Engineer: The target is an XRE family transcriptional regulator from Bacteria, and the binder is an antibody Fv, with VH and VL each numbered sequentially.

Target sequence: MPSKLIPAVAETVKSLRKSSGLTQEELAAAAELDRTYISGIERGVRNVSLSSIEKLSNALSMTLPDFFDELRNVLIQRDAD

Starting VH and VL: VH: EVQLVQSGAEVKKPGASVKVSCKASGYTYNINWVYWVRQAPGQGLEWIGEIHILISKTNFNEKFKSRATLTVDTSTSTAYLELSSLRSEDTAVYYCARDLFLSYWGQGTLVTVSS VL: DIQMTQSPSSLSASVGDRVTITCKASQNIDRNLAWFQQKPGKAPKGLIRSANILQSGVPSRFSGSGSGTDFTLTISSLQPEDFATYYCQQKDEIPMTFGQGTKVEIK

Modelled complex:
């Protein structure tokens, strides 16, 4: 069964980064992560760690519940398609 | 609770500059974005620009780019908007807002530009 | 720039009414739409983000729907504190833009 979560996280991170007006390099700098790690997340080829989600949420000026609400919304939308 | 407290009302003549402050208090997590939005009397909301504190990046509405300067003093948790070459159409309430979703807003600062 | 067109520009309603406000984007903005409430003399307050996610502390009588270009804010049973002006807002691309507003008045 293909993963549902990895592509949903990819879409969520990409959408939030674009809404913030940040490039992948800028988000990486703000989150103290490598740009290639951000790129891998957004391409759906990396299984993101929980600690990286915390760094990303902080860099995006979001609480963790707000980040997971966005992810939940993406999962719901993808299931409807 | 996050509180954004802005500086008081200003009256300016055309050609002058104004500097509006926005101080954050009561905040317990990292504050990475400050957005600036204005509202002319009886009008809607207009985005001026934003500043990303961690990477010191600014984005501007092209309408204001040549006249607006955004800065942050992290030691006092205070953001600033400076708008130069003021005109009568710049009369508005100026708001600061925080976080990615503009969840926290200052009380607004009325700037009146009149000759 | 992305233009956001709200309708109606104003409406009159009674407490308990179901109120619907629409917002149309000039191009596809996916779900990158928010709704704000503003009362006279006050700053705007966030209601809905990402088209349908309720902001913290916002009553469940508020809901949002839509994606792409057509979006709706619904108040299922209008309360006295809901008389205000409502704005939609896109953050799909710079510049961030707002609708012209919809004033909800007491009948």
């Amino acid at each position: 069964m293909p993963s549902k979560l990895i592509p949903a996280v990819a879409e969520t991170v990409k959408s939030l980064r674009k809404s913030s007006g940040l490039t992948q390099e800028e988000l990486a700098a703000a989150a103290e992560l490598d740009r290639t790690y951000i790129s891998g997340i957004e391409r759906g080829v990396r299984n993101v760690s929980l600690s990286s989600i915390e760094k990303l949420s902080n860099a995006l000026s979001m609480t963790l519940p707000d980040f997971f609400d966005e992810l939940r919304n993406v999962l719901i939308q993808r299931d409807a398609d | 609770e996050v509180q954004l407290v802005q500086s008081g009302a200003e009256v300016k003549k055309p050609g002058a500059s104004v500097k509006v402050s926005c101080k954050a208090s009561g905040y317990t997590y990292n504050i990475n974005w400050v957005y600036w939005v204005r509202q002319a009397p009886g009008q809607g909301l207009e985005w001026i620009g934003e500043i990303h504190i961690l990477i010191s990046k600014t984005n501007f509405n092209e309408k204001f780019k040549s006249r607006a300067t955004l800065t942050v003093d992290t030691s006092t948790s205070t953001a600033y908007l400076e708008l130069s070459s003021l005109r009568s159409e710049d009369t508005a309430v100026y708001y600061c807002a925080r976080d990615l979703f503009l969840s926290y807003w200052g009380q607004g600062t009325l700037v009146t530009v009149s000759s | 720039d992305i233009q956001m067109t709200q309708s109606p520009s104003s409406l009159s309603a009674s407490v308990g009414d179901r109120v619907t406000i629409t917002c149309k984007a000039s191009q596809n903005i996916d779900r990158n739409l928010a709704w704000f409430q503003q009362k006279p003399g006050k700053a705007p307050k966030g209601l809905i983000r990402s088209a349908n996610i309720l902001q913290s502390g916002v009553p469940s009588r508020f809901s949002g729907s839509g994606s792409g270009t057509d979006f709706t804010l619904t108040i299922s049973s209008l309360q006295p504190e809901d008389f205000a002006t409502y704005y939609c807002q896109q953050k799909d691309e710079i510049p961030m833009t707002f609708g012209q507003g919809t004033k909800v008045e007491i009948k």

Analyst: Every structure and every effect on binding discussed here is computed from models, and none has been tested at the bench.

Engineer: Trial 1 is VH D99→L/VL R49→L. D99 is in CDR-H3 and R49 in the VL framework. What happens?

Analyst: It scores far below the starting design, which stays the current lead. In the lead, R49 forms salt bridges with target D66, D69 and E70 and hydrogen-bonds to the backbone of D66, while D99 only grazes S61. With both edits, the model finds no arrangement it trusts. Leucine can't pair with acids, which probably matters here, though the trial doesn't separate the two edits.

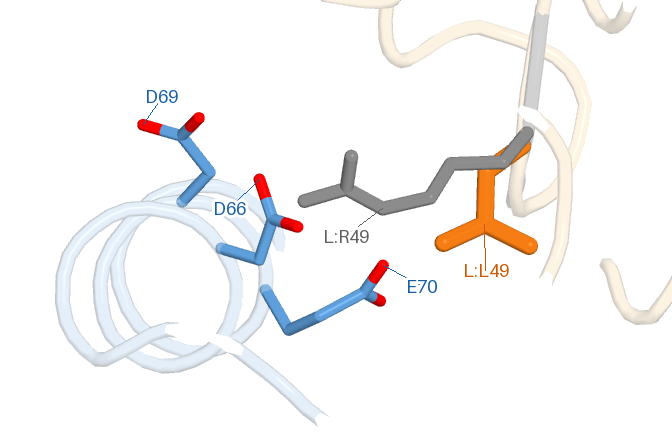
Close-up of VL R49→L laid onto the earlier design's pose, with the old side chain gray, the new one orange and target D66, D69 and E70 blue. Only one of the repeated predictions is pictured each time, with dashes for its possible hydrogen bonds; the text goes by what most predictions agree on, which may be fewer bonds.

Engineer: Trial 2 is VH N30→T/L100→E, in CDR-H1 and CDR-H3. Does a charge work at 100?

Analyst: This pair is predicted to be strongly deleterious, so the lead stands. L100 lies against target S20 and M62, and N30 against N58. Neither replacement has a reliably modelled contact. Glutamate would put a charge where leucine meets the side chain of M62, a likely mismatch, but N30→T may contribute too.

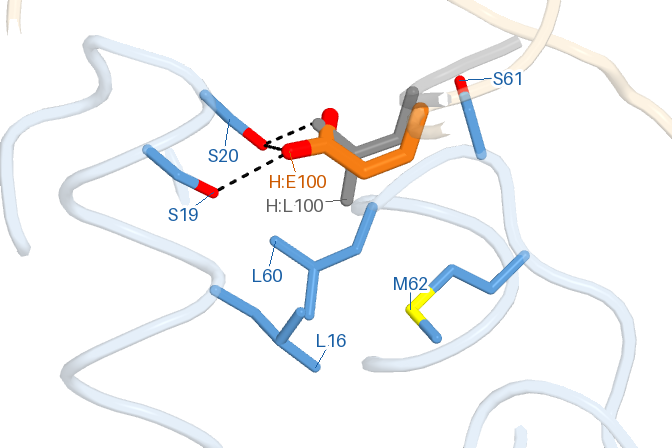
Close-up of VH L100→E, with target L16, S19, S20, L60, S61 and M62.

Engineer: Trial 3 is VH N59→L/D99→G. N59 is in CDR-H2 and slightly touches target G21; D99 is the CDR-H3 residue from trial 1.

Analyst: The modelled interaction gets weaker, and the lead is kept. L59 has no lasting contact, and G99 still just brushes S61. Elsewhere, VH N30 gains contacts with M62 and T63, while VL N52 loses its hydrogen bond to N73. That lost bond may count, but the contacts don't settle the cause.

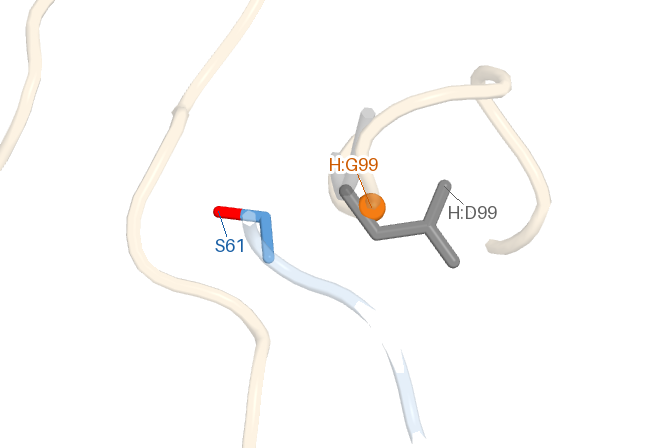
Close-up of VH D99→G, with target S61.

Engineer: Trial 4 is VL N32→I/S50→Y, in CDR-L1 and CDR-L2. Both side chains get bulkier. Is that useful?

Analyst: It's predicted to be neutral, so the lead doesn't change. I32 now sits against target S15 and K18, where N32 had little contact. Y50 gives up serine's hydrogen bond to E70 for one to E11, and also rests against S15 and Q77. The whole pose shifts, and VH N32 loses its hydrogen bond to the backbone of N58. New contacts and lost ones plausibly offset each other.

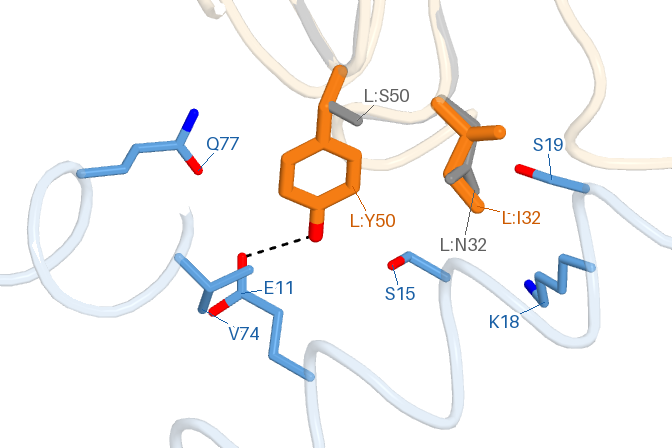
Close-up of VL S50→Y and N32→I, the old binder laid onto the new pose, with target E11, S15, K18, S19, V74 and Q77.

Engineer: Trial 5 is VH Y29→F/VL N32→Q. Y29 is in CDR-H1, against target T63.

Analyst: The pair scores below the lead and is dropped. F29 loses the T63 contact, while Q32 gains hydrogen bonds to S15 and S19. VH F101 also loses its contact with E70. So added hydrogen bonds at 32 don't bring a predicted gain here, and the contacts don't show which change costs most.

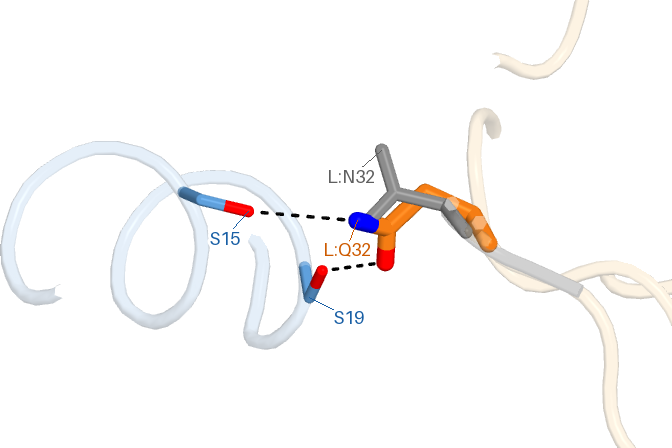
Close-up of VL N32→Q, with target S15 and S19.

Engineer: Trial 6 is VH N30→Y/VL K91→H. K91, in CDR-L3, hydrogen-bonds to the backbone of target S19.

Analyst: A predicted loss; the lead stays. Y30 leaves N58 for M62 and T63, and its backbone hydrogen-bonds to S61. H91 merely skims S19, without lysine's hydrogen bond. Losing that polar contact is one plausible cost, but the edits came together.

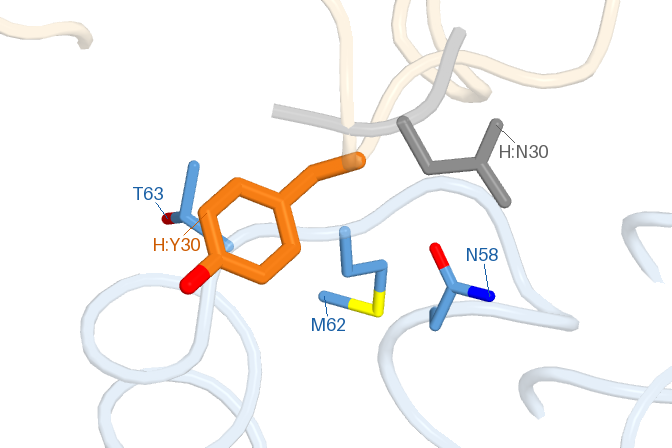
Close-up of VH N30→Y, the old binder laid onto the new pose, with target N58, M62 and T63.

Engineer: Trial 7 is VH K57→V/L100→S. K57 is in CDR-H2, and 100 now gets a small polar residue.

Analyst: It scores far below the lead, which is retained. K57 makes a salt bridge with target E26 and hydrogen-bonds to the backbone of G21; L100 covers S20 and M62. The model can't place the edited pair reliably. Valine has no charge to offer E26, and serine has less nonpolar surface than leucine. Either loss could contribute.

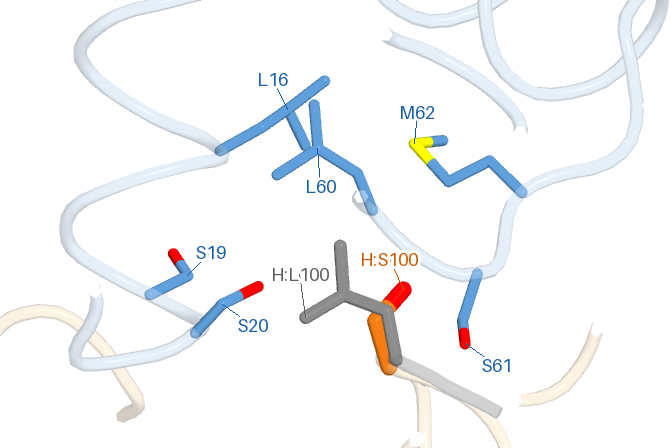
Close-up of VH L100→S, with target L16, S19, S20, L60, S61 and M62.

Engineer: Trial 8 is VH L54→M/N59→L, both in CDR-H2.

Analyst: This is predicted to be deleterious, so the lead holds. M54 makes firmer contact with target A30 than L54 did, while L59 loses N59's slight touch on G21. One extra nonpolar contact evidently isn't enough, and the contacts don't explain the drop.

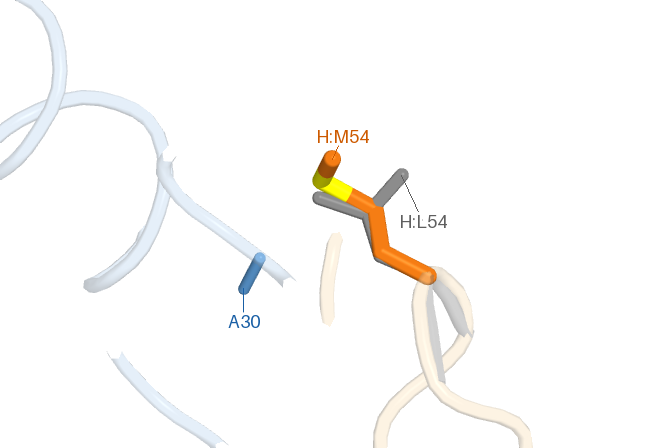
Close-up of VH L54→M, with target A30.

Engineer: Trial 9 is VH Y29→E/VL I94→R. I94 is in CDR-L3 and has no steady target contact.

Analyst: The pair scores above the lead and replaces it. R94 hydrogen-bonds to the backbone of target S19 and S20, contacts isoleucine's side chain can't make. E29 gives up tyrosine's contact with T63. Nearby, VL N32 gains a hydrogen bond to S15 and D92 a salt bridge with K18. R94 is the likelier source of the gain, though it wasn't tried alone.

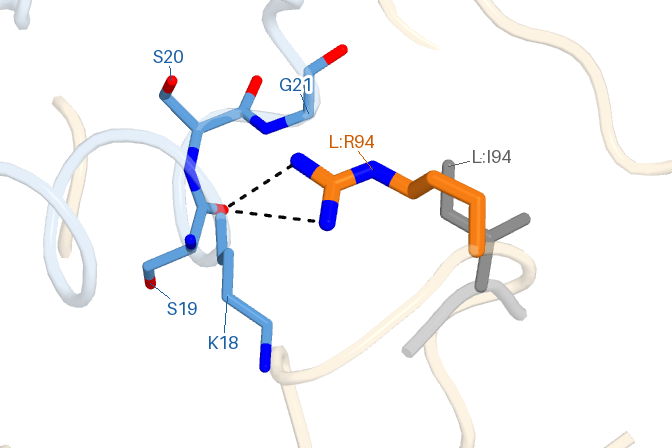
Close-up of VL I94→R, with target K18, S19, S20 and G21.

Engineer: Trial 10 starts from that lead: VL N32→W/E93→D. Position 93 is in CDR-L3 and away from the target.

Analyst: The modelled interaction gets stronger, and this becomes the current lead. W32 trades N32's hydrogen bond to S15 for broad contact with S15, L16 and S19. D93 still doesn't reach the target. VH N30 gains hydrogen bonds to N58 and M62, while VL R31 loses a salt bridge with E11. Tryptophan's large aromatic surface probably helps, but the trial doesn't isolate it.

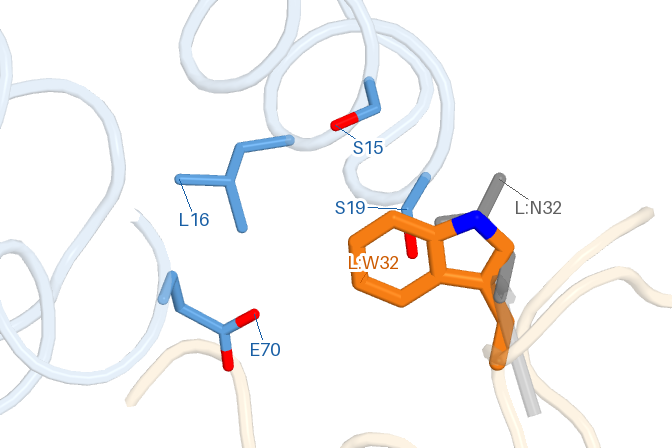
Close-up of VL N32→W, with target S15, L16, S19 and E70.

Engineer: Trial 11 is VH E29→Y/VL N52→K. This restores tyrosine at 29 and puts a positive charge at 52 in CDR-L2.

Analyst: It scores below the lead, which stays. Y29 rests against target N58, which E29 only brushed. K52 loses N52's hydrogen bond to N73 and finds no steady partner. That lost bond may contribute; the cost of restoring tyrosine can't be read separately.

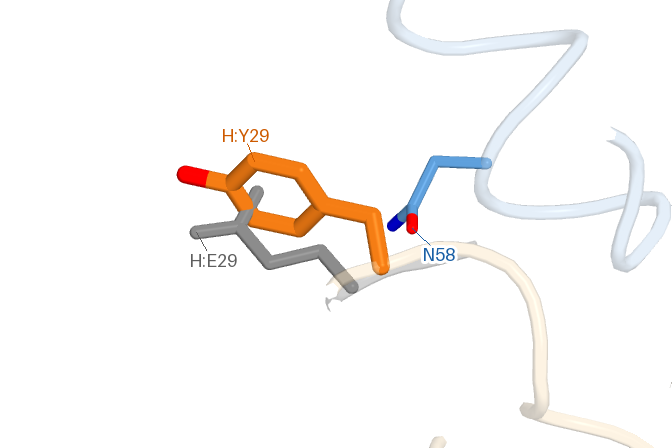
Close-up of VH E29→Y, with target N58.

Engineer: Trial 12 is VH I31→L/VL K91→R, in CDR-H1 and CDR-L3.

Analyst: A predicted gain, and the new current lead. R91 keeps the backbone hydrogen bond to target S19, and its side chain now bonds to S19 itself rather than to its backbone. VL R49 regains a hydrogen bond to the backbone of D66. L31 touches S61 as lightly as I31 did. Arginine's extra hydrogen-bonding capacity may help, but the edits aren't separated.

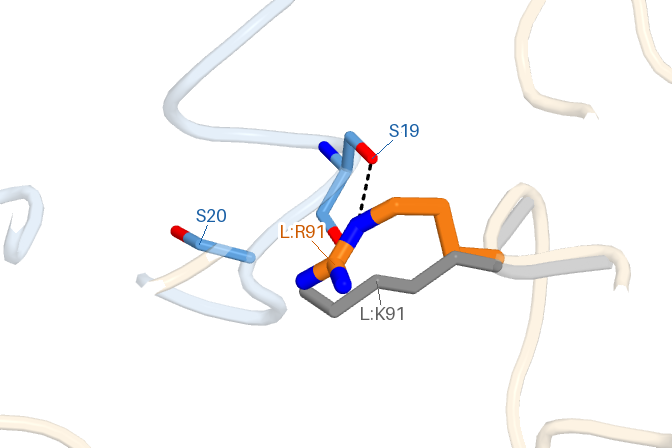
Close-up of VL K91→R, with target S19 and S20.

Engineer: Trial 13 is VL W32→Y/R91→K. Can a smaller aromatic and the earlier lysine do the same work?

Analyst: Not by this prediction: the pair scores below the lead and isn't carried forward. Y32 gains a hydrogen bond to target S15 but loses contact with L16. K91 keeps only the backbone bond to S19. VL R31 also loses its links to S15 and E70. Less aromatic surface and fewer polar contacts could both weaken the interaction.

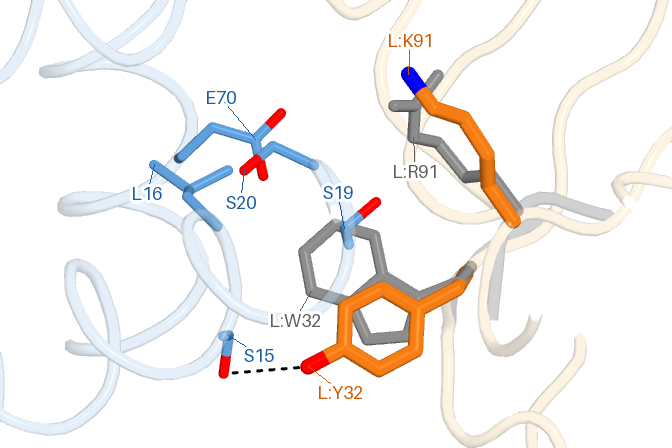
Close-up of VL W32→Y and R91→K, with target S15, L16, S19, S20 and E70.

Engineer: Trial 14 is VL I53→T/R91→Y. I53, in CDR-L2, lies against target D69, E70 and N73.

Analyst: It's predicted to be strongly deleterious; the lead remains. T53 swaps that contact for a single hydrogen bond to N73, and Y91 just grazes S19. VH W33 also loses S20, and L100 loses S61. Threonine's smaller nonpolar surface and the missing arginine are both plausible causes.

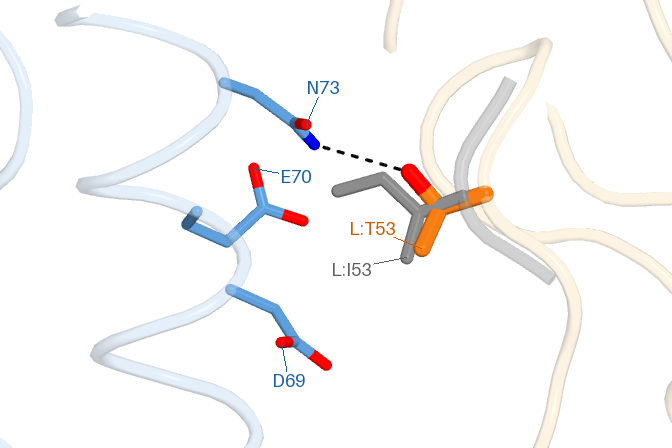
Close-up of VL I53→T, with target D69, E70 and N73.

Engineer: Trial 15 is VL W32→Y/I53→H. Does a larger polar ring suit 53?

Analyst: The pair scores below the lead and is set aside. H53 hydrogen-bonds to target D69 and still touches N73, but leaves E70. Y32 covers S15, K18 and S19, not L16. VH N30 also loses its hydrogen bonds to N58. The new bond at 53 doesn't make up for the combined changes.

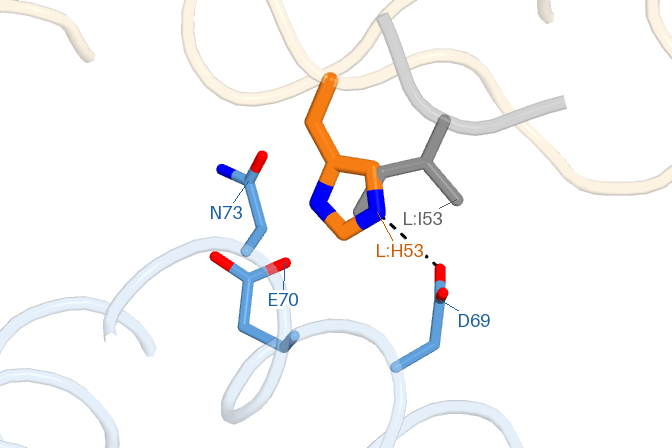
Close-up of VL I53→H, with target D69, E70 and N73.

Engineer: Trial 16 is VH N59→S/VL N52→L, in CDR-H2 and CDR-L2.

Analyst: The predicted effect is neutral, so the lead isn't replaced. L52 loses the hydrogen bond to target N73 and hardly meets it. S59 drops N59's faint touch on S20 and G21. Neither contact seems critical in this setting, though offsetting effects can't be excluded.

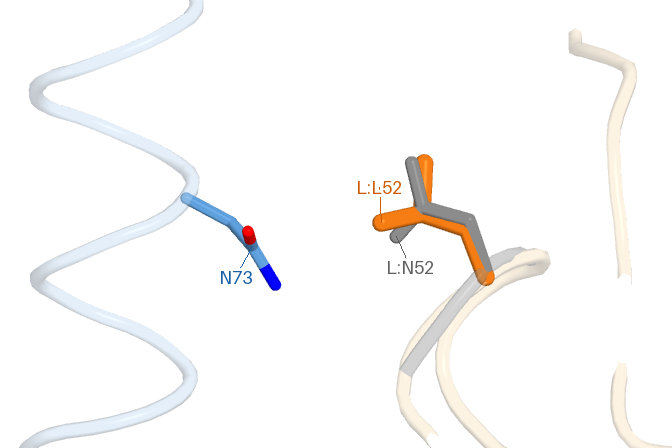
Close-up of VL N52→L, with target N73.

Engineer: Trial 17 is VH N30→H/L54→E. In the current lead, N30 hydrogen-bonds to target N58 and S61.

Analyst: The modelled interaction gets weaker, and the lead is unchanged. H30 keeps its backbone bond to S61 and its contact with M62 and T63, but loses both bonds to N58. E54 loses L54's light touch on A30 and N58. The missing N58 bonds may explain part of the drop.

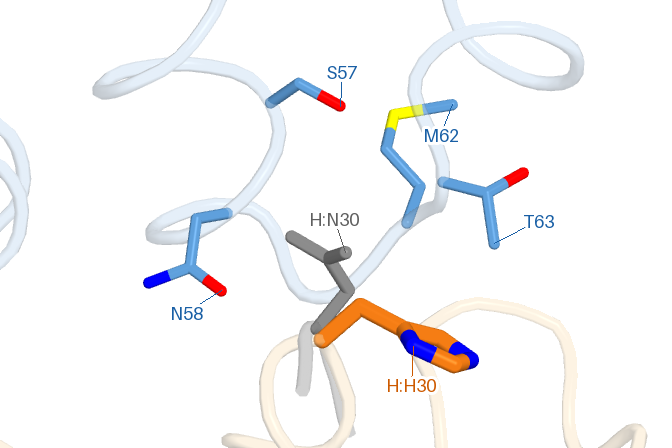
Close-up of VH N30→H, with target S57, N58, M62 and T63.

Engineer: Which design is best overall?

Analyst: The lead set in trial 12, which scores far above the start. It carries VH Y29→E/I31→L and VL N32→W/K91→R/E93→D/I94→R.

Final VH and VL: VH: EVQLVQSGAEVKKPGASVKVSCKASGYTENLNWVYWVRQAPGQGLEWIGEIHILISKTNFNEKFKSRATLTVDTSTSTAYLELSSLRSEDTAVYYCARDLFLSYWGQGTLVTVSS VL: DIQMTQSPSSLSASVGDRVTITCKASQNIDRWLAWFQQKPGKAPKGLIRSANILQSGVPSRFSGSGSGTDFTLTISSLQPEDFATYYCQQRDDRPMTFGQGTKVEIK

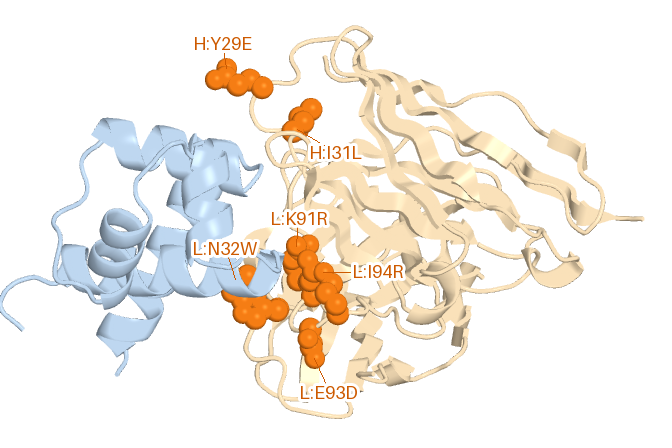
The whole final complex, target pale blue and binder pale orange, with side chains that differ from the start shown as orange spheres.

Engineer: What does this target want from a binder?

Analyst: The predictions favor positive charge facing its acids: VL R49 against D66, D69 and E70, and VH K57 against E26. Both edits that removed these charges came in pairs that scored far lower.

They favor a nonpolar side chain at VH L100, since E and S both appeared in large losses, and at VL I53, where T and H fell short. At VL 32, broad aromatic tryptophan looks best: isoleucine was neutral, glutamine scored lower, and so did both returns to tyrosine.

Around S19 and S20, arginine at VL 91 and 94 is favored for its hydrogen bonds. At VH 30, asparagine is the safer choice, as T, Y and H all sat in losing pairs.

VL N52 is less clear: its bond to N73 was lost in one weaker pair and one neutral one. Avoid stripping charge from 49 or 57, or putting polar residues at VH 100. Nearly every lesson comes from paired edits, so single edits would be the next check.